# Designing a nanobody against a RiboL-PSP-HEPN domain

The surface this nanobody covers is made of a loop near the target's N-terminus, the helix that follows it, and a helical stretch near the C-terminus. It mixes hydrophobic side chains with polar and charged ones. The target is a RiboL-PSP-HEPN domain-containing protein from Gammaproteobacteria.

Target sequence: MMPKKENAVNLQLILLGYNEAFERLQTGRSTARMAADSCRLYIPLLETLGWADVIEEWINEKYGKKWVKQLPASVHHLEEVIIGFRYARNVVHHRWSTAVELDEQPFLLQDWIWKNNLPSTKPQPTNEAAYKSRLAGRALRHTFKDLHTLYREVEANFS

Starting nanobody: QVQLVESGGGLVQAGGSLRLSCGASGTTKTPPVMGWYRQASGKQRELVASILINGVATYADSVKGRFTISRDNAKNTVYLQMNSLKPEDTAVYYCKAELLARIQTYRYWGQGTQVTVSS

A model of the two together, with the target as the first chain:
């Protein structure tokens, strides 16, 4: 029985922490775009990705590493998104990189996109392949929308 | 729809006590965060105390040792026991609740209850 772990952080508190960091990231996206300066995204991106790591660690501890398969089949294809975010987090945290650049579409509303090439890290061929497939060259808003689709099922199915 | 209903405010002499209550209706979910804020005339709204779903509480320095926040998760109700009241505690006290639904945070405020501490 782990009932004396009531001081332990539950999933709702972890998700709340993630949401607060993501709200700062959303504010920062607009401000950084106006300044054309990705450095203004570093702190909120670091914080948001750090909370994504906390969420994954909590789930792994309670439900095991194959937890995505315990969710509805409709979100199983999003497992690669989590793996790609893990790769991006490693770069942001360990290479001091913003990992993003401003999309140079002059006739549309510009948005931040994941860079196609990130600084060298320790070899992670599976994680890098997932990043290339699911994040690289895509807008932050679209990749986080995919992540949040998975997180809604996490919220609904895990506790 | 979610509503917060405060009670327990009023007029009290310095050194006295009051107990505020705030119930959340319109939801079956237990809010991860509930708390009390106050706003004195001409000043910004400030945090007084907050309490997490697991019972961990945080207090403004100005009220530590005098105020106690608690909650009853079964009733979705938060309480503020205010002891050793000072004229400086005079303010409108607001209840706040933060709910998580579908990976979104919703923040709700009560309408406020006046606390007046006379010298």
């Amino acid at each position: 029985m782990m009932p004396k772990k009531e001081n332990a952080v539950n999933l709702q508190l972890i998700l709340l922490g993630y949401n607060e960091a993501f709200e700062r990231l959303q504010t920062g996206r607009s401000t950084a775009r106006m300044a054309a300066d990705s450095c203004r995204l570093y702190i909120p991106l670091l914080e948001t990705l750090g909370w994504a790591d906390v969420i994954e660690e909590w789930i792994n501890e309670k439900y095991g590493k194959k937890w995505v398969k315990q969710l509805p089949a409709s979100v199983h294809h999003l497992e690669e998104v989590i793996i790609g975010f893990r790769y991006a987090r490693n770069v942001v945290h360990h290479r001091w990189s913003t990992a993003v650049e401003l999309d140079e579409q002059p006739f549309l509303l510009q948005d931040w996109i994941w860079k196609n090439n990130l600084p060298s890290t320790k070899p992670q061929p599976t994680n890098e392949a997932a990043y290339k497939s699911r994040l690289a060259g895509r807008a932050l808003r679209h990749t986080f929308k995919d992540l949040h689709t998975l997180y809604r099922e996490v919220e609904a199915n895990f506790s | 729809q979610v509503q917060l209903v405060e009670s327990g405010g009023g007029l009290v002499q310095a050194g006295g006590s009051l107990r505020l209550s705030c119930g959340a209706s319109g939801t079956t979910k237990t809010p991860p965060v509930m708390g009390w804020y106050r706003q004195a005339s001409g000043k910004q709204r400030e945090l007084v105390a907050s309490i997490l779903i697991n019972g961990v509480a945080t207090y403004a320095d100005s009220v530590k040792g005098r105020f106690t926040i608690s909650r009853d998760n079964a009733k979705n109700t938060v309480y503020l026991q205010m002891n050793s009241l000072k004229p400086e505690d005079t303010a409108v006290y607001y209840c706040k609740a933060e709910l998580l639904a579908r990976i979104q945070t919703y923040r709700y405020w009560g309408q406020g209850t006046q606390v007046t501490v006379s010298s």

All structures and outcomes here come from computation, and no affinity has been measured. Residues are numbered sequentially along each chain, not by an antibody scheme. Each round makes one mutation in the reference, meaning the best design so far. The first reference is the starting nanobody, which cannot be placed on the target with confidence.

## Round 1: P32V

How does binding shift, if at all, with P32V in CDR1? It is predicted to shift upward.

With proline there is no dependable picture of the complex. With valine there is, and V32 rests against the target's Q12 and L16. Valine offers a compact hydrophobic surface and restores the backbone NH that proline lacks, so either packing or loop shape could explain the gain. P32V joins the reference.

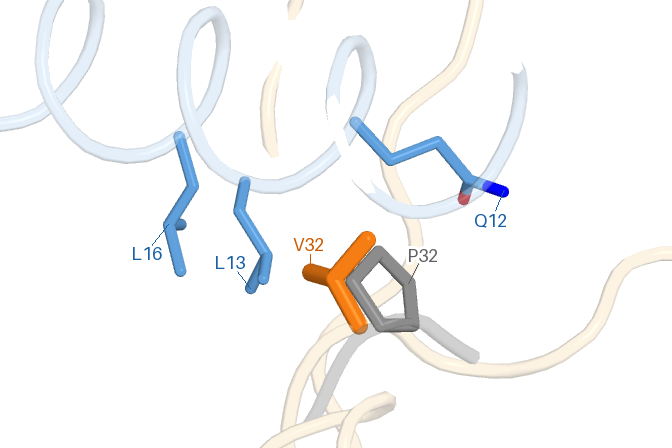
P32V near target residues Q12, L13 and L16, with the old side chain in gray, the new one in orange and the target's residues in blue. In every panel, a dashed line is a polar contact in that particular model; a bond that most other predictions lack is treated as absent in the text.

## Round 2: L100F

Does the L100F variant hold onto the target as well as before? No, it is predicted to hold on far less well.

The binder's L100, in CDR3, lies against the target's L15. With phenylalanine, no reliable binding arrangement emerges. Both residues are hydrophobic, so the likely problem is shape: a broad, rigid ring may not fit where a branched leucine does. L100 stays.

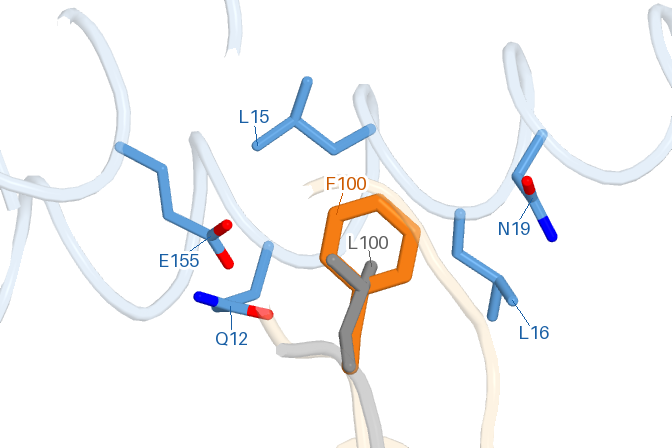
L100F beside target residues Q12, L15, L16, N19 and E155.

## Round 3: I103H

Would I103H tighten or loosen the grip on the target? It is expected to loosen it greatly.

In CDR3, I103 contacts the target's L15, Y151 and R152, while its backbone hydrogen-bonds to the target's E155. Histidine leaves the nanobody's placement uncertain. Its polar ring is probably a poor substitute in a spot lined by a leucine, an aromatic ring and the carbon stem of an arginine. The mutation is dropped.

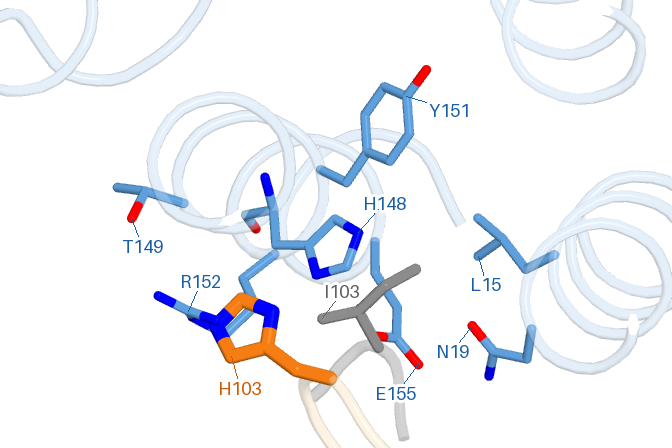
I103H, overlaid on the earlier design's pose, among target residues including L15, Y151, R152 and E155.

## Round 4: I103M

Suppose we introduce I103M: what happens to binding? Predicted binding increases.

Methionine keeps the isoleucine's contacts and also reaches the target's Y18, and its backbone gains a hydrogen bond to the target's N19. A longer, unbranched hydrophobic chain seems to fill this site better.

Other contacts adjust too. The binder's V32, L100 and T105 pick up the target's L13, E155 and L16, respectively, while the binder's I53 loses the target's V9. The reference becomes P32V/I103M.

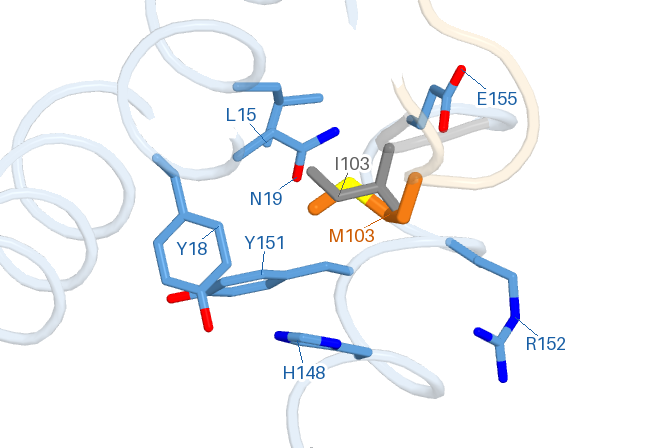
I103M among target residues including L15, Y18, N19, Y151, R152 and E155.

## Round 5: N54F

Which binds more tightly, the N54F variant or the reference? The reference does, according to the prediction.

N54, in CDR2, only grazes the target's E6 and L13. With phenylalanine, the nanobody docks differently. F54 lies against the target's L15, Y18, H148, Y151, R152 and E155, with a backbone hydrogen bond to E155. This is largely the site M103 occupied, so the new contacts come at the expense of the old arrangement. One well-connected residue need not make a better interface, and N54 stays.

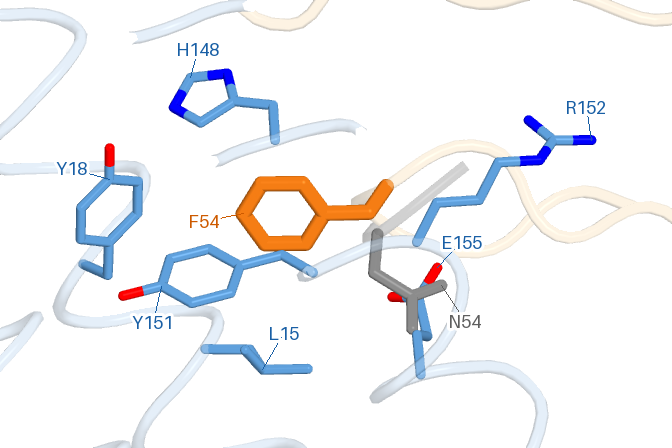
N54F, with the old binder overlaid on the new pose, near target residues L15, Y18, H148, Y151, R152 and E155.

## Round 6: R107K

Where does R107K belong: stronger binder, weaker binder or no change? It is a predicted weaker binder.

R107 in CDR3 forms a salt bridge with the target's E23. Lysine keeps the charge but finds no lasting partner, and the binder's L100 also loses touch with the target's E155. Arginine's longer reach and broad guanidinium group probably matter here, so R107 stays.

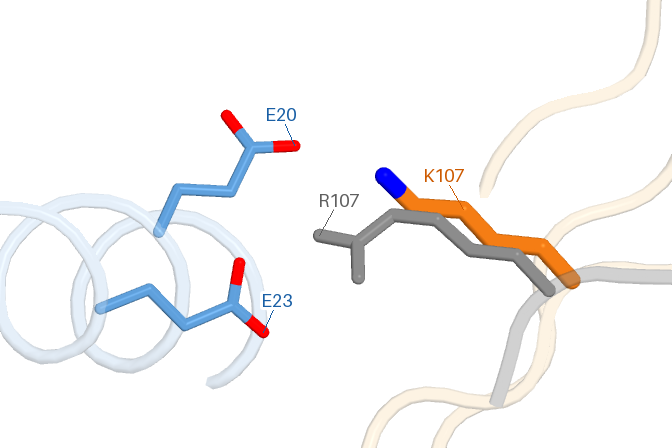
R107K near target residues E20 and E23.

## Round 7: G55E

Does G55E shift binding, and if so, which way? No real shift is predicted.

Neither glycine nor glutamate at this CDR2 position makes a persistent contact with the target. The added charge presumably sits in solvent, where it neither helps nor harms. The reference keeps G55.

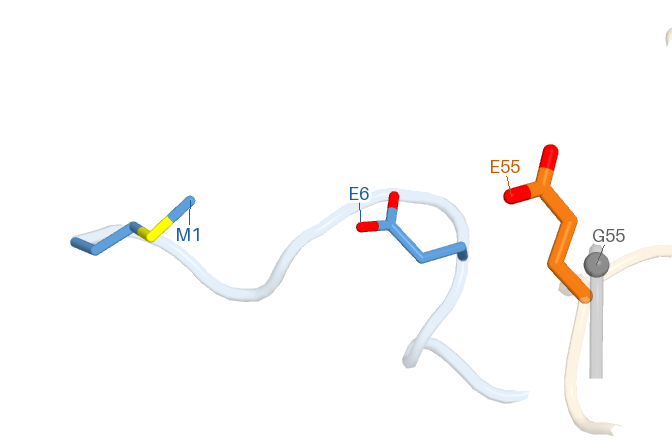
G55E with target residues M1 and E6.

## Round 8: M103K

Does the nanobody hold on as well with M103K? No, its predicted hold is much weaker.

Methionine nestles among the target's L15, Y18, Y151 and R152, whereas the lysine variant has no trustworthy placement. Lysine is also long and flexible, but it would bring a positive charge into a largely hydrophobic site next to R152. As with histidine, polarity is a plausible cause. M103 stays.

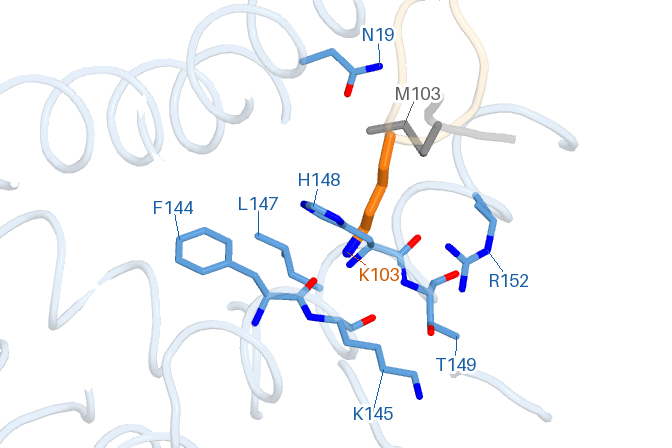
M103K, overlaid on the earlier design's pose, near target residues including N19, L147, H148 and R152.

## Round 9: N54Y

Would N54Y tighten the grip or loosen it? The prediction is a much looser grip.

Tyrosine trades the asparagine's glancing contacts with the target's E6 and L13 for packing on the target's V9. That local change does not explain so large a loss. Since phenylalanine also fares poorly, this position may be unsuited to bulky aromatics. N54 is retained.

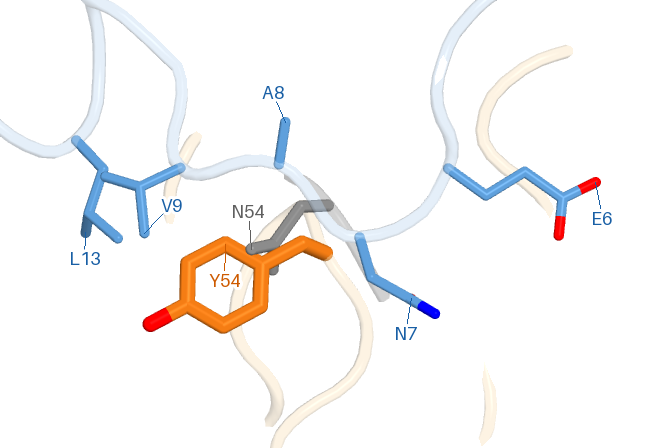
N54Y beside target residues E6, N7, A8, V9 and L13.

## Round 10: L100Y

What happens to binding if we introduce L100Y? Predicted binding falls sharply.

The binder's L100 now touches both L15 and E155 on the target, linking the two helical stretches. With tyrosine, the complex can no longer be modelled with confidence. Phenylalanine had the same effect, which points to the ring more than the hydroxyl. L100 stays.

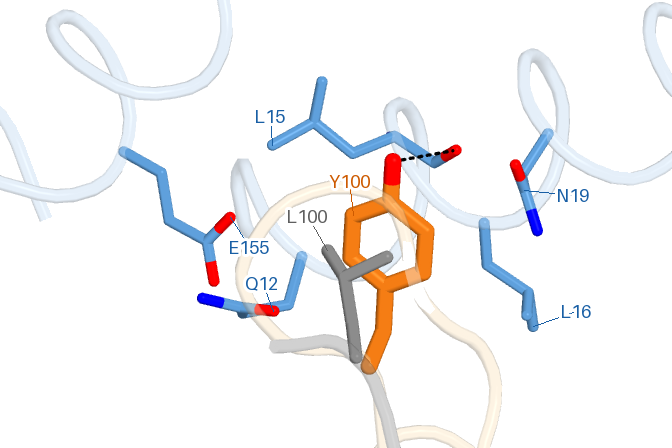
L100Y beside target residues Q12, L15, L16, N19 and E155.

## Round 11: I53N

Compare the I53N variant with the reference: which binds more tightly? The I53N variant is predicted to.

In CDR2, I53 merely brushes the target's N10, Q12 and L13. Asparagine forms a hydrogen bond with N10. At this fairly polar edge of the site, an amide with a partner appears to be worth more than a hydrophobic group with little to rest on. The reference becomes P32V/I53N/I103M.

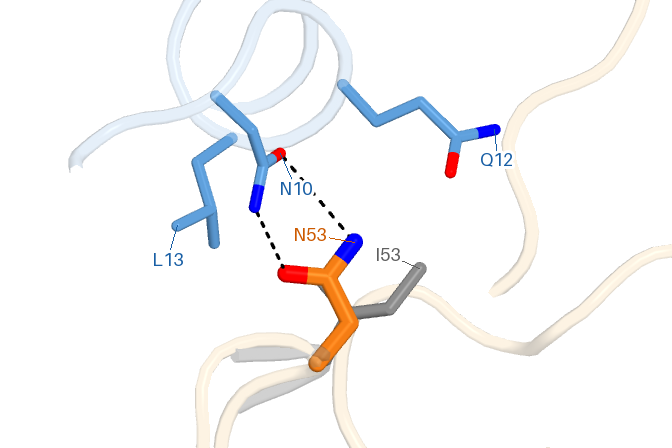
I53N near target residues N10, Q12 and L13.

## Round 12: M103I

Is M103I a stronger binder, a weaker binder or no change? It is a much weaker binder in the prediction.

Restoring isoleucine preserves the backbone hydrogen bonds to the target's N19 and E155. The residue lies against the target's H148, Y151, R152 and E155, but no longer meets L15 or Y18. This agrees with round 4 and suggests that methionine's advantage is its side chain's reach, notably to Y18. M103 stays.

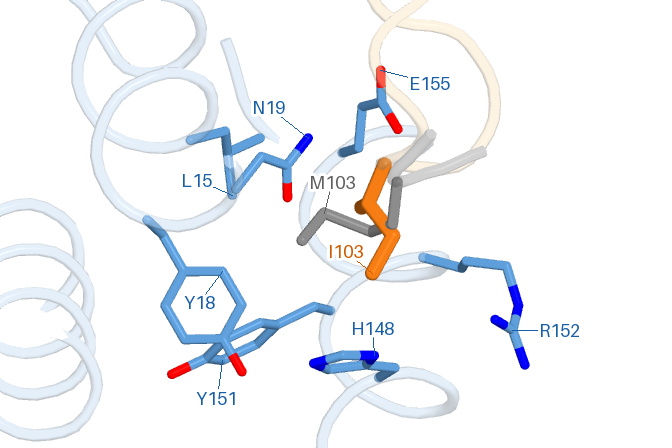
M103I among target residues including L15, Y18, H148, Y151, R152 and E155.

## Round 13: V56L

How does binding shift with V56L, if at all? It is expected to stay about where it is.

Valine and leucine at this CDR2 position both lean on the target's N7, so the extra carbon seems to add little. The binder's N53 gains a hydrogen bond to the target's Q12, with no evident benefit. V56 is kept.

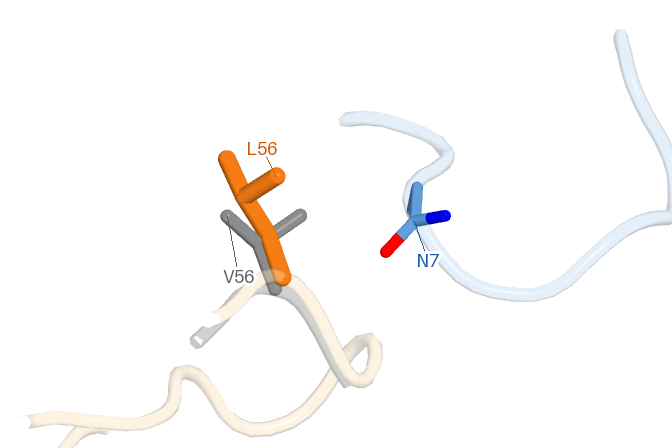
V56L next to target residue N7.

## Round 14: T30P

Does the T30P variant hold on as well as the reference? Yes, about as well, by prediction.

T30 in CDR1 skims the target's Q12, and proline makes no lasting contact. The binder's N53 again gains a hydrogen bond to Q12. The threonine's contact appears dispensable, but proline brings no advantage, so the reference is unchanged.

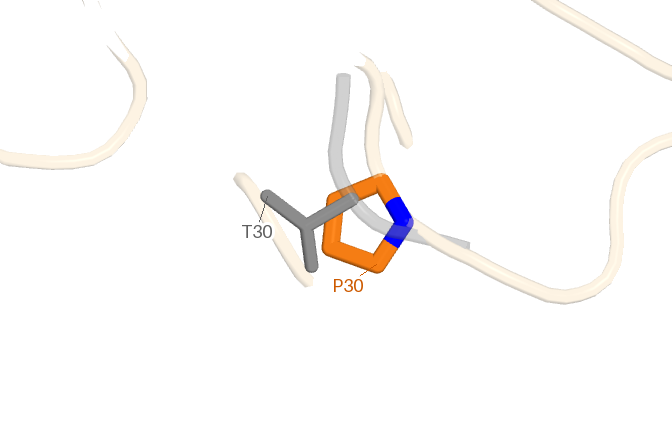
T30P, with no target residue close enough to be drawn.

## Round 15: L100Y

With N53 now in place, would L100Y tighten or loosen the grip? It is predicted to loosen it drastically.

In this reference, L100 fits against the target's Q12, L15 and E155. Tyrosine once more leaves no convincing docked arrangement, so the change in CDR2 has apparently not made the ring easier to accommodate. L100 stays.

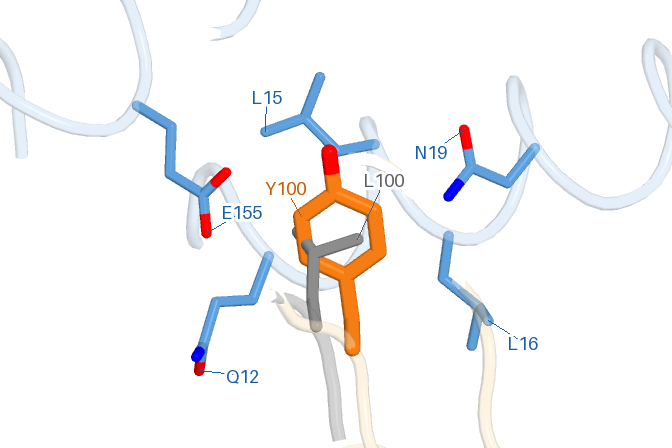
L100Y near target residues Q12, L15, L16, N19 and E155.

## The resulting design: P32V/I53N/I103M

The best design is P32V/I53N/I103M. It is predicted to bind far better than the starting nanobody, though its modelled interface is only moderately certain.

Final sequence: QVQLVESGGGLVQAGGSLRLSCGASGTTKTPVVMGWYRQASGKQRELVASILNNGVATYADSVKGRFTISRDNAKNTVYLQMNSLKPEDTAVYYCKAELLARMQTYRYWGQGTQVTVSS

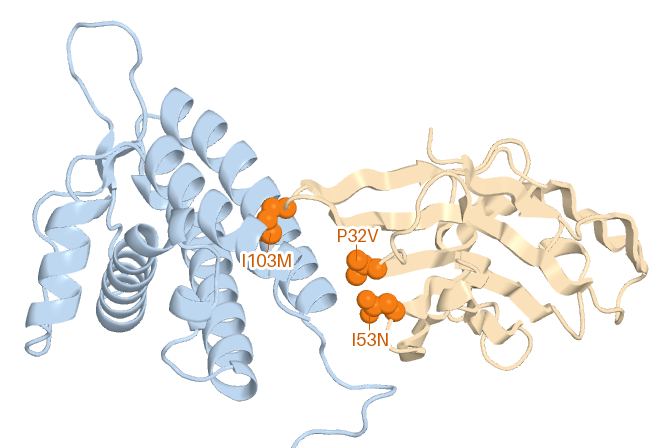
The whole final complex, with the target in pale blue, the binder in pale orange and the mutated side chains as orange spheres.

## What this target wants from a binder

The predictions favor a hydrophobic center with well-matched shapes. Binder position 103 does best with methionine, which reaches the target's L15, Y18, Y151 and R152 while its backbone bonds to N19 and E155. Position 100 suits leucine, against the target's Q12, L15 and E155. Position 32 suits valine, against the target's Q12, L13 and L16.

Around that center, they favor specific polar partners: binder N53 for the target's N10, and binder R107 for the target's E23. In the final model, the binder's N54 also hydrogen-bonds to the backbone of the target's N7 and A8. The binder's L52 and T105, neither of them varied, rest on the target's L13 and L16, and T105 also bonds to N19.

Binder positions 30, 55 and 56 tolerate the one substitution tried at each. Two like-charge pairs remain untested: binder E98 near target E20, and binder R102 near target R152. The predictions argue against aromatic rings at binder positions 54 and 100, histidine, lysine or isoleucine at 103, proline at 32, and lysine in place of arginine at 107.